Mutating an antibody against a rubredoxin-like protein

The target is a rubredoxin-like domain-containing protein from Weeksellaceae: MIEYNCRVCGFNIFPDEFWEDESPTYLICPCCGCESGNDDYKIDSIKQYRDIWISKGAKWFNPKEIPEDWHLEEQLEKIPTKFR

The starting binder is an antibody Fv, numbered sequentially along its heavy (H:) and light (L:) chains, with target residues left unprefixed: VH: DVQLQESGPSLVKPSQTLSLTCSVTGDSISSNAYSWIRKFPGNRLEYMGYVDIDDDTRYNPSLKSRISITRDTSKNQYYLDLNSVTTEDTATYYCANRPLQYWGQGTLVTVSA VL: DIVLTQSPATLSVTPGNSVSLSCRASQSVRYYLHWYQQKSHESPRLLIKAAWYRESGIPSRFSGSGSGTDFTLSINSVETEDFGMYFCQQSSRRLVTFGGGTKLEIK

In silico complex, binder last:
């Protein structure tokens, strides 16, 4: 199972991969800054990272990569249910 | 608060196996991946490889036939074995977490007859 | 393998002046390029993560820029504590590689 969506914020990094058959790629999400394999192994860690990120205004880790017409709530809908 | 400390011999003879231990405190190695890196004389850094939470390993291809990284989660330790060493393996060896945010202090290993 | 080429190999600077250190990747690493400082007898210290993100506790005189293949570490108004080795490192692949380093020394 290849995971293209950040477990924290739902950002789709296709064609790159955050996880590959339960093996992290260690890529850093340009949206929330979550590092695959460092911050997102456990659901409690995922939720804590997300809560902090949202409480600070859901700012992009790399602002140069913000898509046109980006909306936080639309992106959060892309988080797989098991990581909500 | 994550701390890493390397331990092992400082002198190894050619053709022997270099064996090092990294002791981790402040984090569980069952929850994260951990790495070995070495620095040669002349300041060249080489990433050696890592072991992940599933005991899967990834090694630098230049070392693949000689390197083994293992761990003991009950002791919160992980290990480097480098077989068939030569004087070219003389370096300072570091353990670090996979993102390379937290590093051990390093241990100099000299390979000499 | 992704080769990282750092230049110059040695950079001599008078404290108070500003410098830029270069790192060039043999293939695109997007923004997955990180900068480390290593002083004598110390372990490497992460300065800049993901091309531009300054780690907690790193002085604001350090900044990073670039993407793809060309990256720069800038030190504005160098202080005496800044002298040492600087390495770039890429994480766009699971097998990490480092640059050859730039030695920053007093002029």
């Amino acid at each position: 199972m290849i995971e293209y969506n950040c477990r924290v914020c739902g950002f789709n990094i296709f064609p790159d991969e955050f996880w590959e058959d339960e093996s992290p790629t260690y890529l850093i999400c340009p949206c929330c800054g979550c590092e695959s394999g460092n911050d997102d192994y456990k659901i409690d860690s995922i939720k804590q990272y997300r809560d902090i990120w949202i409480s600070k205004g859901a700012k992009w880790f790399n602002p140069k990569e913000i898509p046109e017409d980006w909306h936080l709530e639309e992106q959060l809908e892309k988080i797989p249910t098991k990581f909500r | 608060d994550v701390q890493l400390q390397e331990s092992g011999p400082s002198l190894v003879k050619p053709s022997q196996t270099l064996s090092l231990t990294c002791s981790v405190t402040g984090d569980s190695i069952s929850s994260n991946a951990y790495s070995w890196i070495r620095k040669f004389p002349g300041n060249r850094l080489e990433y050696m490889g890592y072991v992940d939470i599933d005991d899967d390993t990834r090694y630098n291809p230049s070392l693949k036939s000689r390197i083994s990284i293992t761990r003991d989660t009950s002791k919160n330790q992980y290990y480097l074995d480098l077989n068939s060493v030569t004087t070219e393996d003389t370096a300072t060896y570091y353990c670090a977490n996979r993102p390379l945010q937290y590093w051990g202090q390093g241990t100099l290993v000299t390979v000499s007859a | 393998d992704i080769v990282l080429t750092q230049s110059p190999a040695t950079l001599s600077v008078t404290p108070g002046n500003s410098v830029s250190l270069s790192c060039r990747a043999s293939q695109s690493v997007r923004y997955y390029l990180h900068w480390y400082q290593q002083k004598s007898h110390e372990s490497p210290r992460l300065l800049i993560k993901a091309a531009w993100y300054r780690e907690s506790g790193i002085p604001s005189r350090f900044s990073g820029s670039g993407s793809g293949t060309d990256f720069t570490l800038s030190i504005n108004s160098v202080e005496t504590e800044d002298f040492g080795m600087y390495f770039c490192q890429q994480s766009s692949r699971r097998l990490v590689t480092f640059g050859g380093g730039t030695k920053l020394e007093i002029k």

All structures and outcomes here are computed predictions, and none has been checked by experiment.

1. Does I to L at position H:53 make the association with the target less stable? Prediction: Yes, stability falls, and the starting design remains the baseline. H:I53, in CDR-H2, rests against the target's Y41, while the leucine variant cannot be placed reliably on the target. The two side chains are similarly large and hydrophobic, so the position of the branch may be what matters.

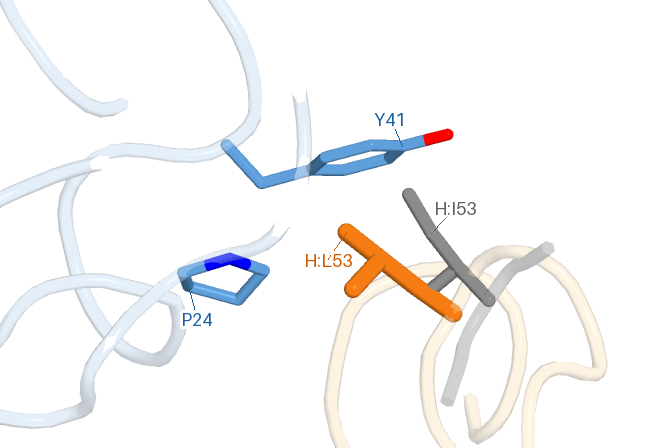
I to L at H:53, with the old side chain gray, the new one orange, and target residues P24 and Y41 blue. Here and below, any dashes link polar atoms that lie close in one sampled model; the text follows the consensus of the predictions, so the two can differ.

2. Would W to S at position L:52 compromise the binder's hold? Prediction: Yes, it likely would. In CDR-L2, L:W52 lies across the target's F61, N62 and P63. The variant has no dependable binding geometry, plausibly because a small, polar serine cannot replace that broad ring surface.

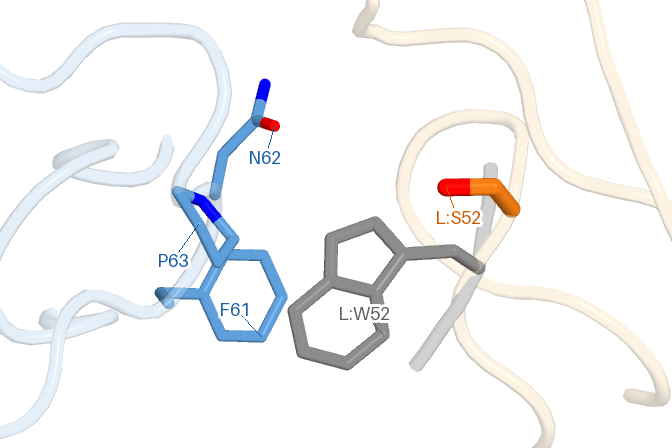
W to S at L:52, beside target F61, N62 and P63.

3. Would R to F at position H:58 strengthen the binder's grip? Prediction: No, it weakens the grip greatly. H:R58, in CDR-H2, only grazes the target's S23, yet with phenylalanine the binder's placement becomes uncertain. So faint a contact does not explain the loss.

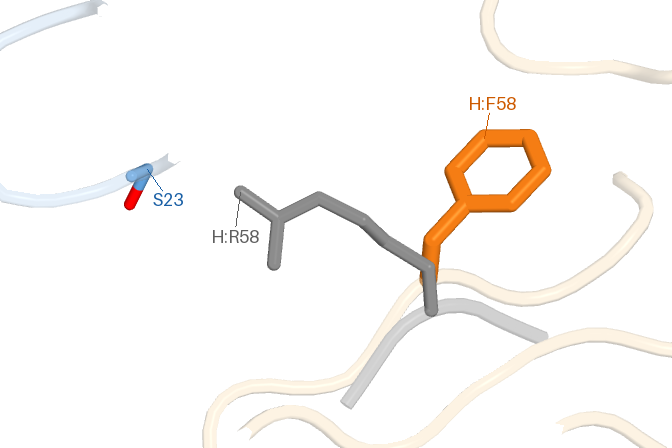
R to F at H:58, near target S23.

4. Does I to E at position H:53 destabilize the complex? Prediction: Yes, severely. A charged carboxylate replaces the hydrophobic side chain that meets Y41, and no convincing bound arrangement emerges. Together with the leucine result, this suggests that the site prefers a nonpolar group of a particular shape.

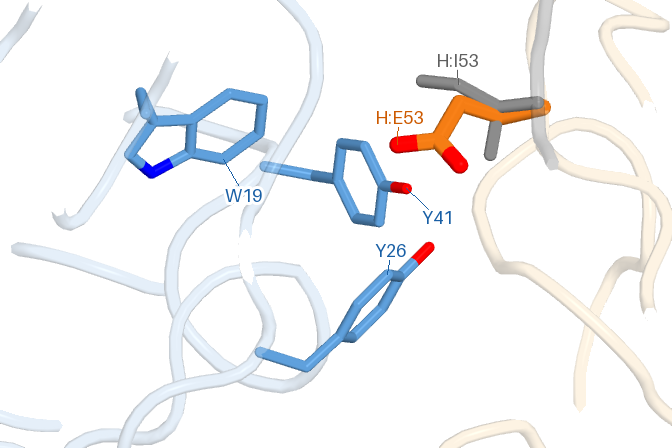
I to E at H:53, overlaid on the baseline's pose, with target W19, Y26 and Y41.

5. Would R to Y at position L:94 loosen the hold on the target? Prediction: Yes, probably by a lot. L:R94, in CDR-L3, forms a salt bridge with E20 and hydrogen bonds to the backbone of S23 and P24. Tyrosine lacks arginine's charge and multiple hydrogen bond donors, which may be why the variant finds no clear docking position.

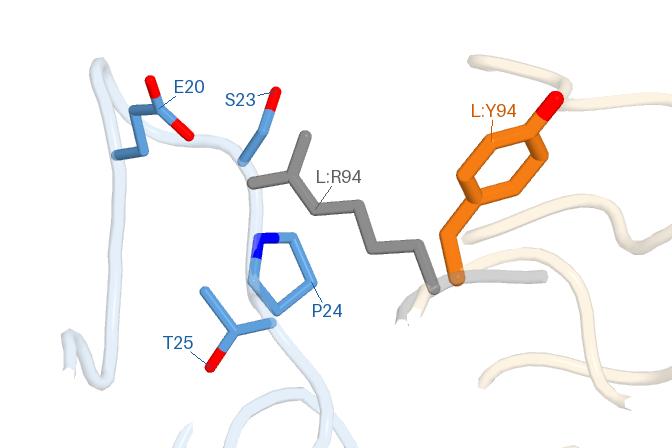
R to Y at L:94, with target E20, S23, P24 and T25.

6. Would R to Y at position H:58 tighten the grip? Prediction: No, binding is far weaker, and the bound geometry is uncertain. Even with a hydroxyl, an aromatic ring substitutes poorly here. Arginine's charge might help against this acidic target, though its slight contact with S23 offers little evidence.

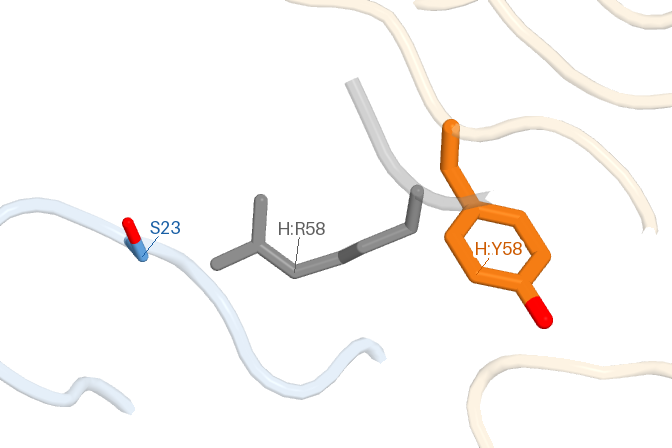
R to Y at H:58, near target S23.

7. Do A to P at position H:33 and Y to H at position L:53 make the association less stable? Prediction: No, it becomes much more stable, and both mutations enter the baseline. In CDR-H1, H:P33 sits against Y26 as alanine did, and in CDR-L2, L:H53 keeps tyrosine's contact with F61. Meanwhile, L:Y32 shifts its hydrogen bond from the I28 backbone to D16. Proline may stiffen its loop and the smaller histidine may fit more easily, but their contributions cannot be separated.

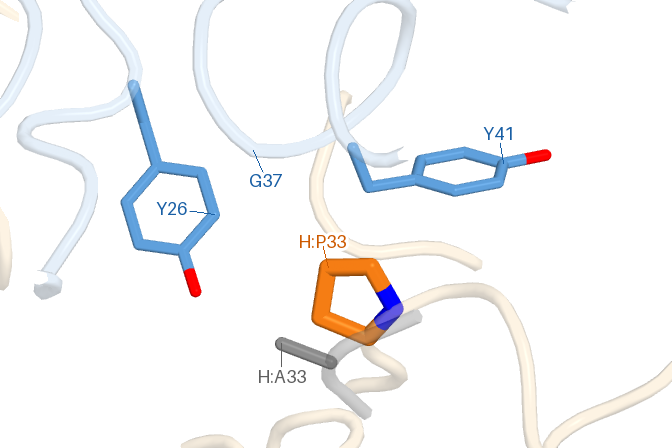
A to P at H:33, with target Y26, G37 and Y41.

8. Would Y to M at position L:31, with R to K at position L:94, compromise the hold? Prediction: Yes, it is likely far weaker than the new baseline's. In CDR-L1, methionine touches I28, P30 and N62 but loses tyrosine's hydrogen bond to the I28 backbone. Lysine bonds to S23 yet, despite its charge, gives up the E20 salt bridge, along with the P24 and T25 contacts. A salt bridge from framework residue L:K49 to E35 also disappears. Either mutation could be responsible.

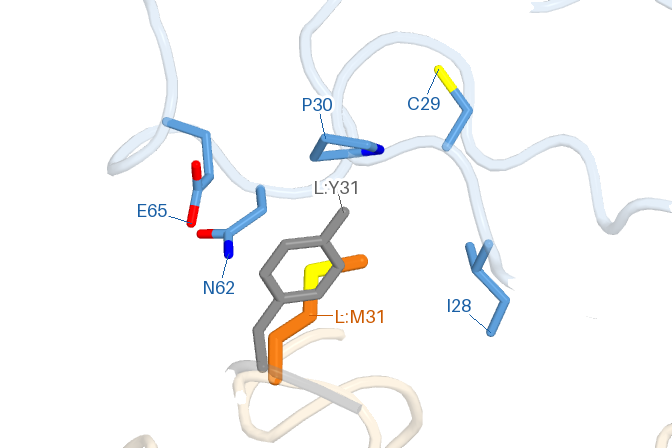
Y to M at L:31, with target I28, C29, P30, N62 and E65.

9. Would D to G at position H:54 strengthen the grip? Prediction: No, binding stays roughly where it was, and the baseline keeps aspartate. Neither residue makes lasting contact with the target from this CDR-H2 position, which probably explains the tolerance.

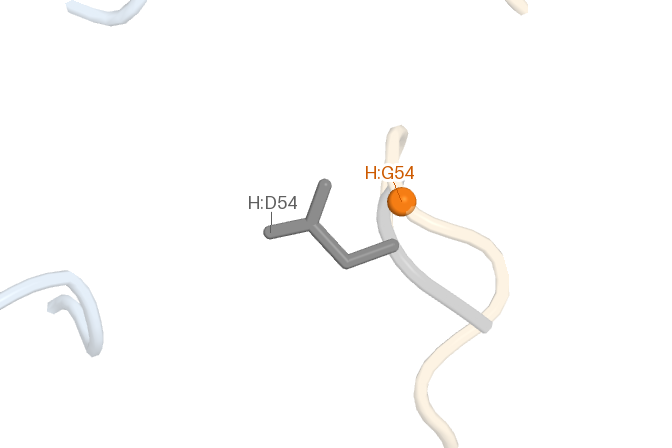
D to G at H:54, with no target residue near enough to show.

10. Does R to Y at position L:30 make the complex less stable? Prediction: Yes, much less. L:R30, in CDR-L1, lies against D16 and forms a salt bridge with it. Tyrosine hardly reaches that aspartate, and L:Y32 loses its bond to D16 too. This acidic spot appears to favor a positive partner.

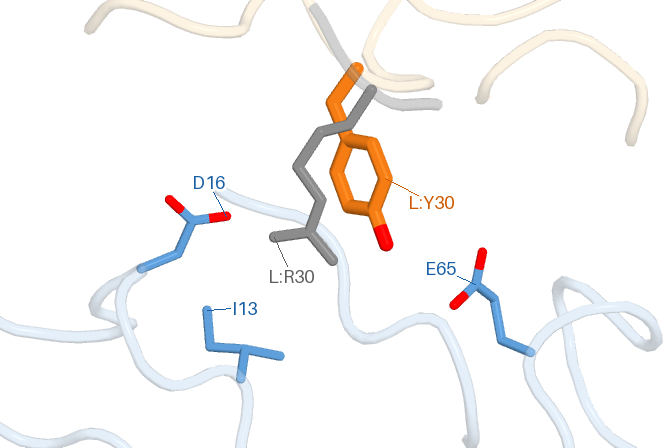
R to Y at L:30, with target I13, D16 and E65.

11. Would S to N at position H:31, with W to S at position L:52, undermine the hold? Prediction: Yes, probably severely. In CDR-H1, asparagine turns a glancing contact with K42 into a hydrogen bond. However, L:S52 only skims N62, where tryptophan packed, and the bond from L:Y32 to D16 is lost. Since the light-chain mutation is harmful alone in variant 2, it is the likelier cause.

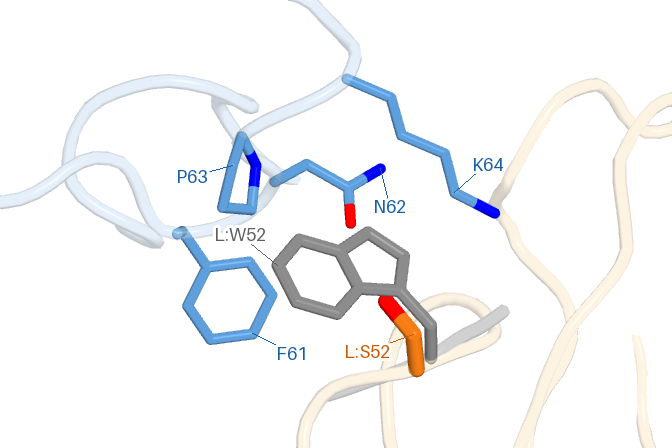
W to S at L:52, with target F61, N62, P63 and K64.

12. Would D to T at position H:52 improve the grip? Prediction: No, it weakens it sharply. This CDR-H2 aspartate only brushes Y26, and threonine is similarly marginal against Y26 and Y41. L:Y32 switches from D16 back to the I28 backbone, but the local contacts leave so large a loss unexplained.

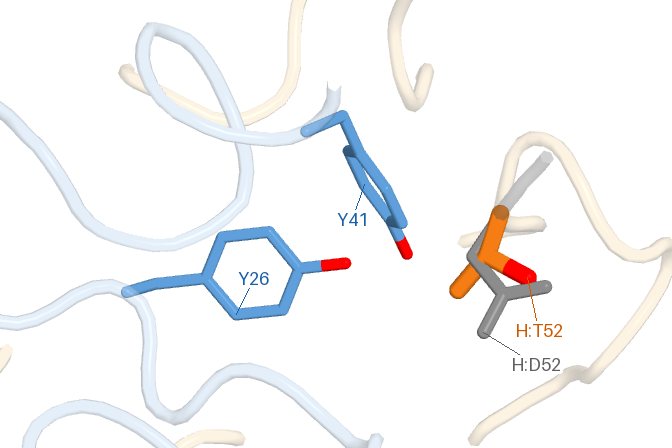
D to T at H:52, near target Y26 and Y41.

13. Does S to T at position L:91 destabilize the association? Prediction: Yes, greatly. Both residues scarcely meet the target's L27 from CDR-L3. Elsewhere, H:R58 gains a hydrogen bond to S23, while L:Y32 loses its bond to D16 and L:R94 its packing against T25. The added methyl group may disturb neighboring binder residues.

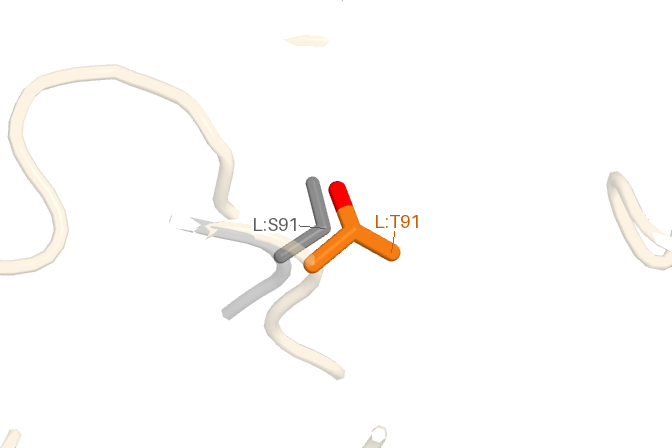
S to T at L:91, with no target residue within drawing range.

14. Would R to D at both positions L:30 and L:94 compromise the hold? Prediction: Yes, likely by a wide margin. The arginines pair with D16 and E20 respectively, and the variant has no trustworthy bound arrangement. Aspartates would face like charges at both sites, presumably turning attraction into repulsion.

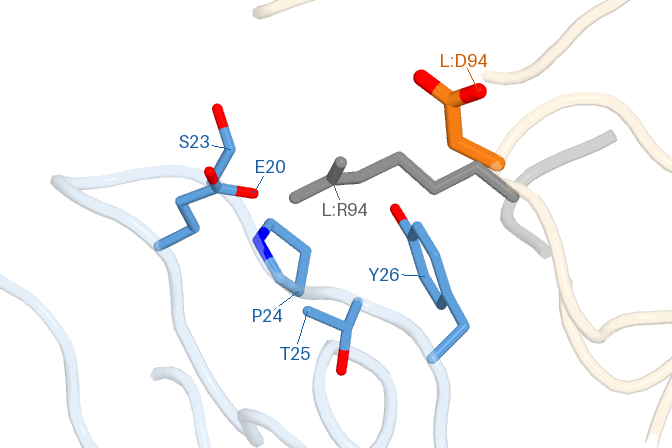
R to D at L:94, with target E20, S23, P24, T25 and Y26.

15. Would Y to I at position L:31 strengthen the grip? Prediction: No, it weakens it. Tyrosine bonds to the I28 backbone and leans on P30 and E65, whereas isoleucine merely brushes F61 and N62. L:K49 also loses its E35 and F61 contacts. New hydrogen bonds elsewhere, including one from L:H53 to the F61 backbone, apparently cannot make up for the missing ring and hydroxyl.

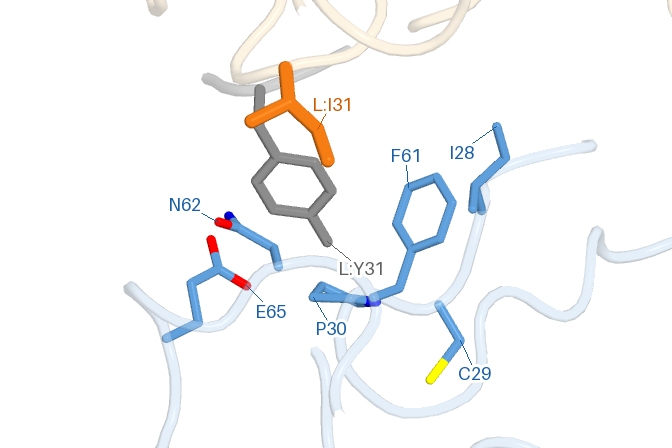
Y to I at L:31, with target I28, C29, P30, F61, N62 and E65.

16. Do P to R at position H:33 and I to P at position H:53 make the association less stable? Prediction: Yes, far less. H:R33 still meets Y26 and adds a backbone hydrogen bond to it, but H:P53 lets go of Y41. H:Y50 and H:R98 both stop packing against Y26, and H:P99 against E35. Losing this packing seems to outweigh new bonds to S23 and N38, though neither mutation can be singled out.

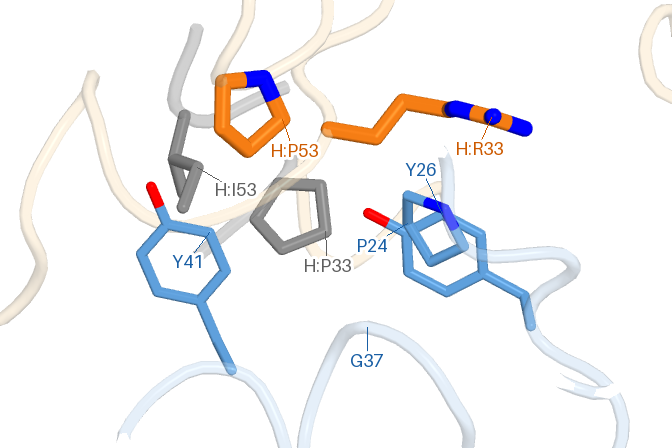
P to R at H:33 and I to P at H:53, with target P24, Y26, G37 and Y41.

17. Would P to L at position H:33, with W to Y at position L:52, loosen the hold? Prediction: Yes, probably a great deal. In the baseline, these residues contact Y26 and N62 respectively, but the variant cannot be positioned with confidence. A more flexible loop, a smaller ring or both could be to blame.

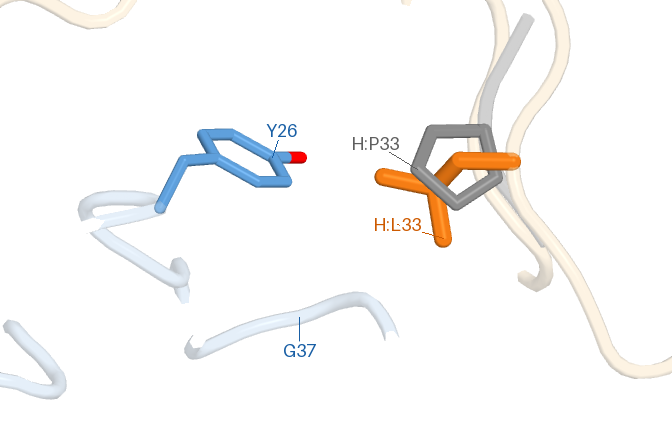
P to L at H:33, near target Y26 and G37.

18. Would P to S at position H:99 strengthen the grip? Prediction: Yes, binding strengthens, and the mutation joins the baseline. In CDR-H3, proline presses against E35 and N38, while serine touches them only lightly. Elsewhere, H:S31 gains a hydrogen bond to K42. The reduced local contact does not explain the gain, although a freer loop might let the heavy chain settle more favorably.

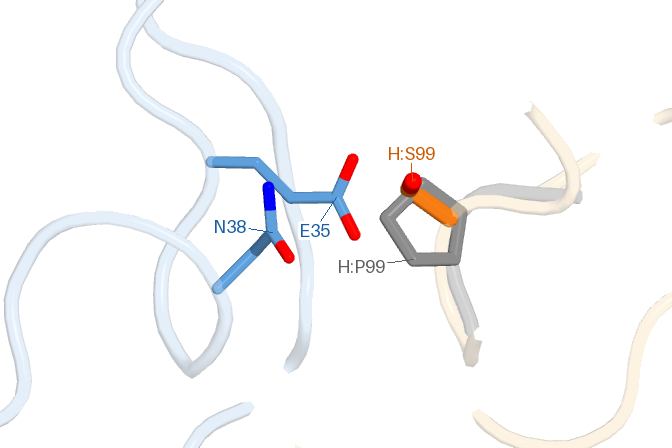
P to S at H:99, beside target E35 and N38.

The best design overall is variant 18, which carries A to P at H:33, P to S at H:99 and Y to H at L:53. It is predicted to bind far better than the starting antibody, with moderate confidence in the modelled interface.

Its sequence is: VH: DVQLQESGPSLVKPSQTLSLTCSVTGDSISSNPYSWIRKFPGNRLEYMGYVDIDDDTRYNPSLKSRISITRDTSKNQYYLDLNSVTTEDTATYYCANRSLQYWGQGTLVTVSA VL: DIVLTQSPATLSVTPGNSVSLSCRASQSVRYYLHWYQQKSHESPRLLIKAAWHRESGIPSRFSGSGSGTDFTLSINSVETEDFGMYFCQQSSRRLVTFGGGTKLEIK

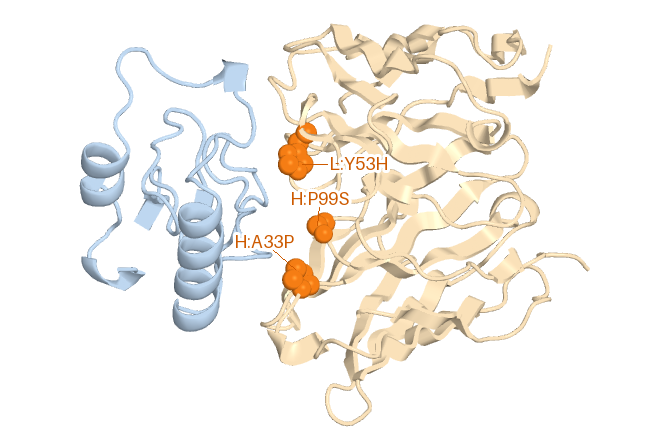
The whole final complex, with the target pale blue, the binder pale orange and the side chains that differ from the start as orange spheres.

So what does this target want from a binder? The predictions favor arginines at L:30 and L:94, facing the acidic D16 and E20. They also favor an aromatic light-chain surface: L:Y31 bonding to the I28 backbone, L:Y32 covering target residues L27 and I28 while bonding to D16, and L:W52 and L:H53 against F61. L:A50 adds to that F61 patch, as does L:K49, which also pairs with E35.

On the heavy chain, the favored arrangement surrounds Y26 with H:P33, H:Y50 and H:R98, sets the branched, nonpolar H:I53 against Y41, and bonds H:S31 to K42. Serine is preferred to proline at H:99. The gain from H:P33 and L:H53 is supported only for the pair.

The predictions argue against removing or reversing the light-chain arginines' charges, shrinking L:W52 to serine, or giving L:31 an aliphatic side chain. Even conservative changes, such as leucine at H:53 or threonine at L:91, carry a predicted cost. H:D52, H:R58 and L:S91 hardly contact the target, yet every replacement tried at those positions is predicted to bind far worse.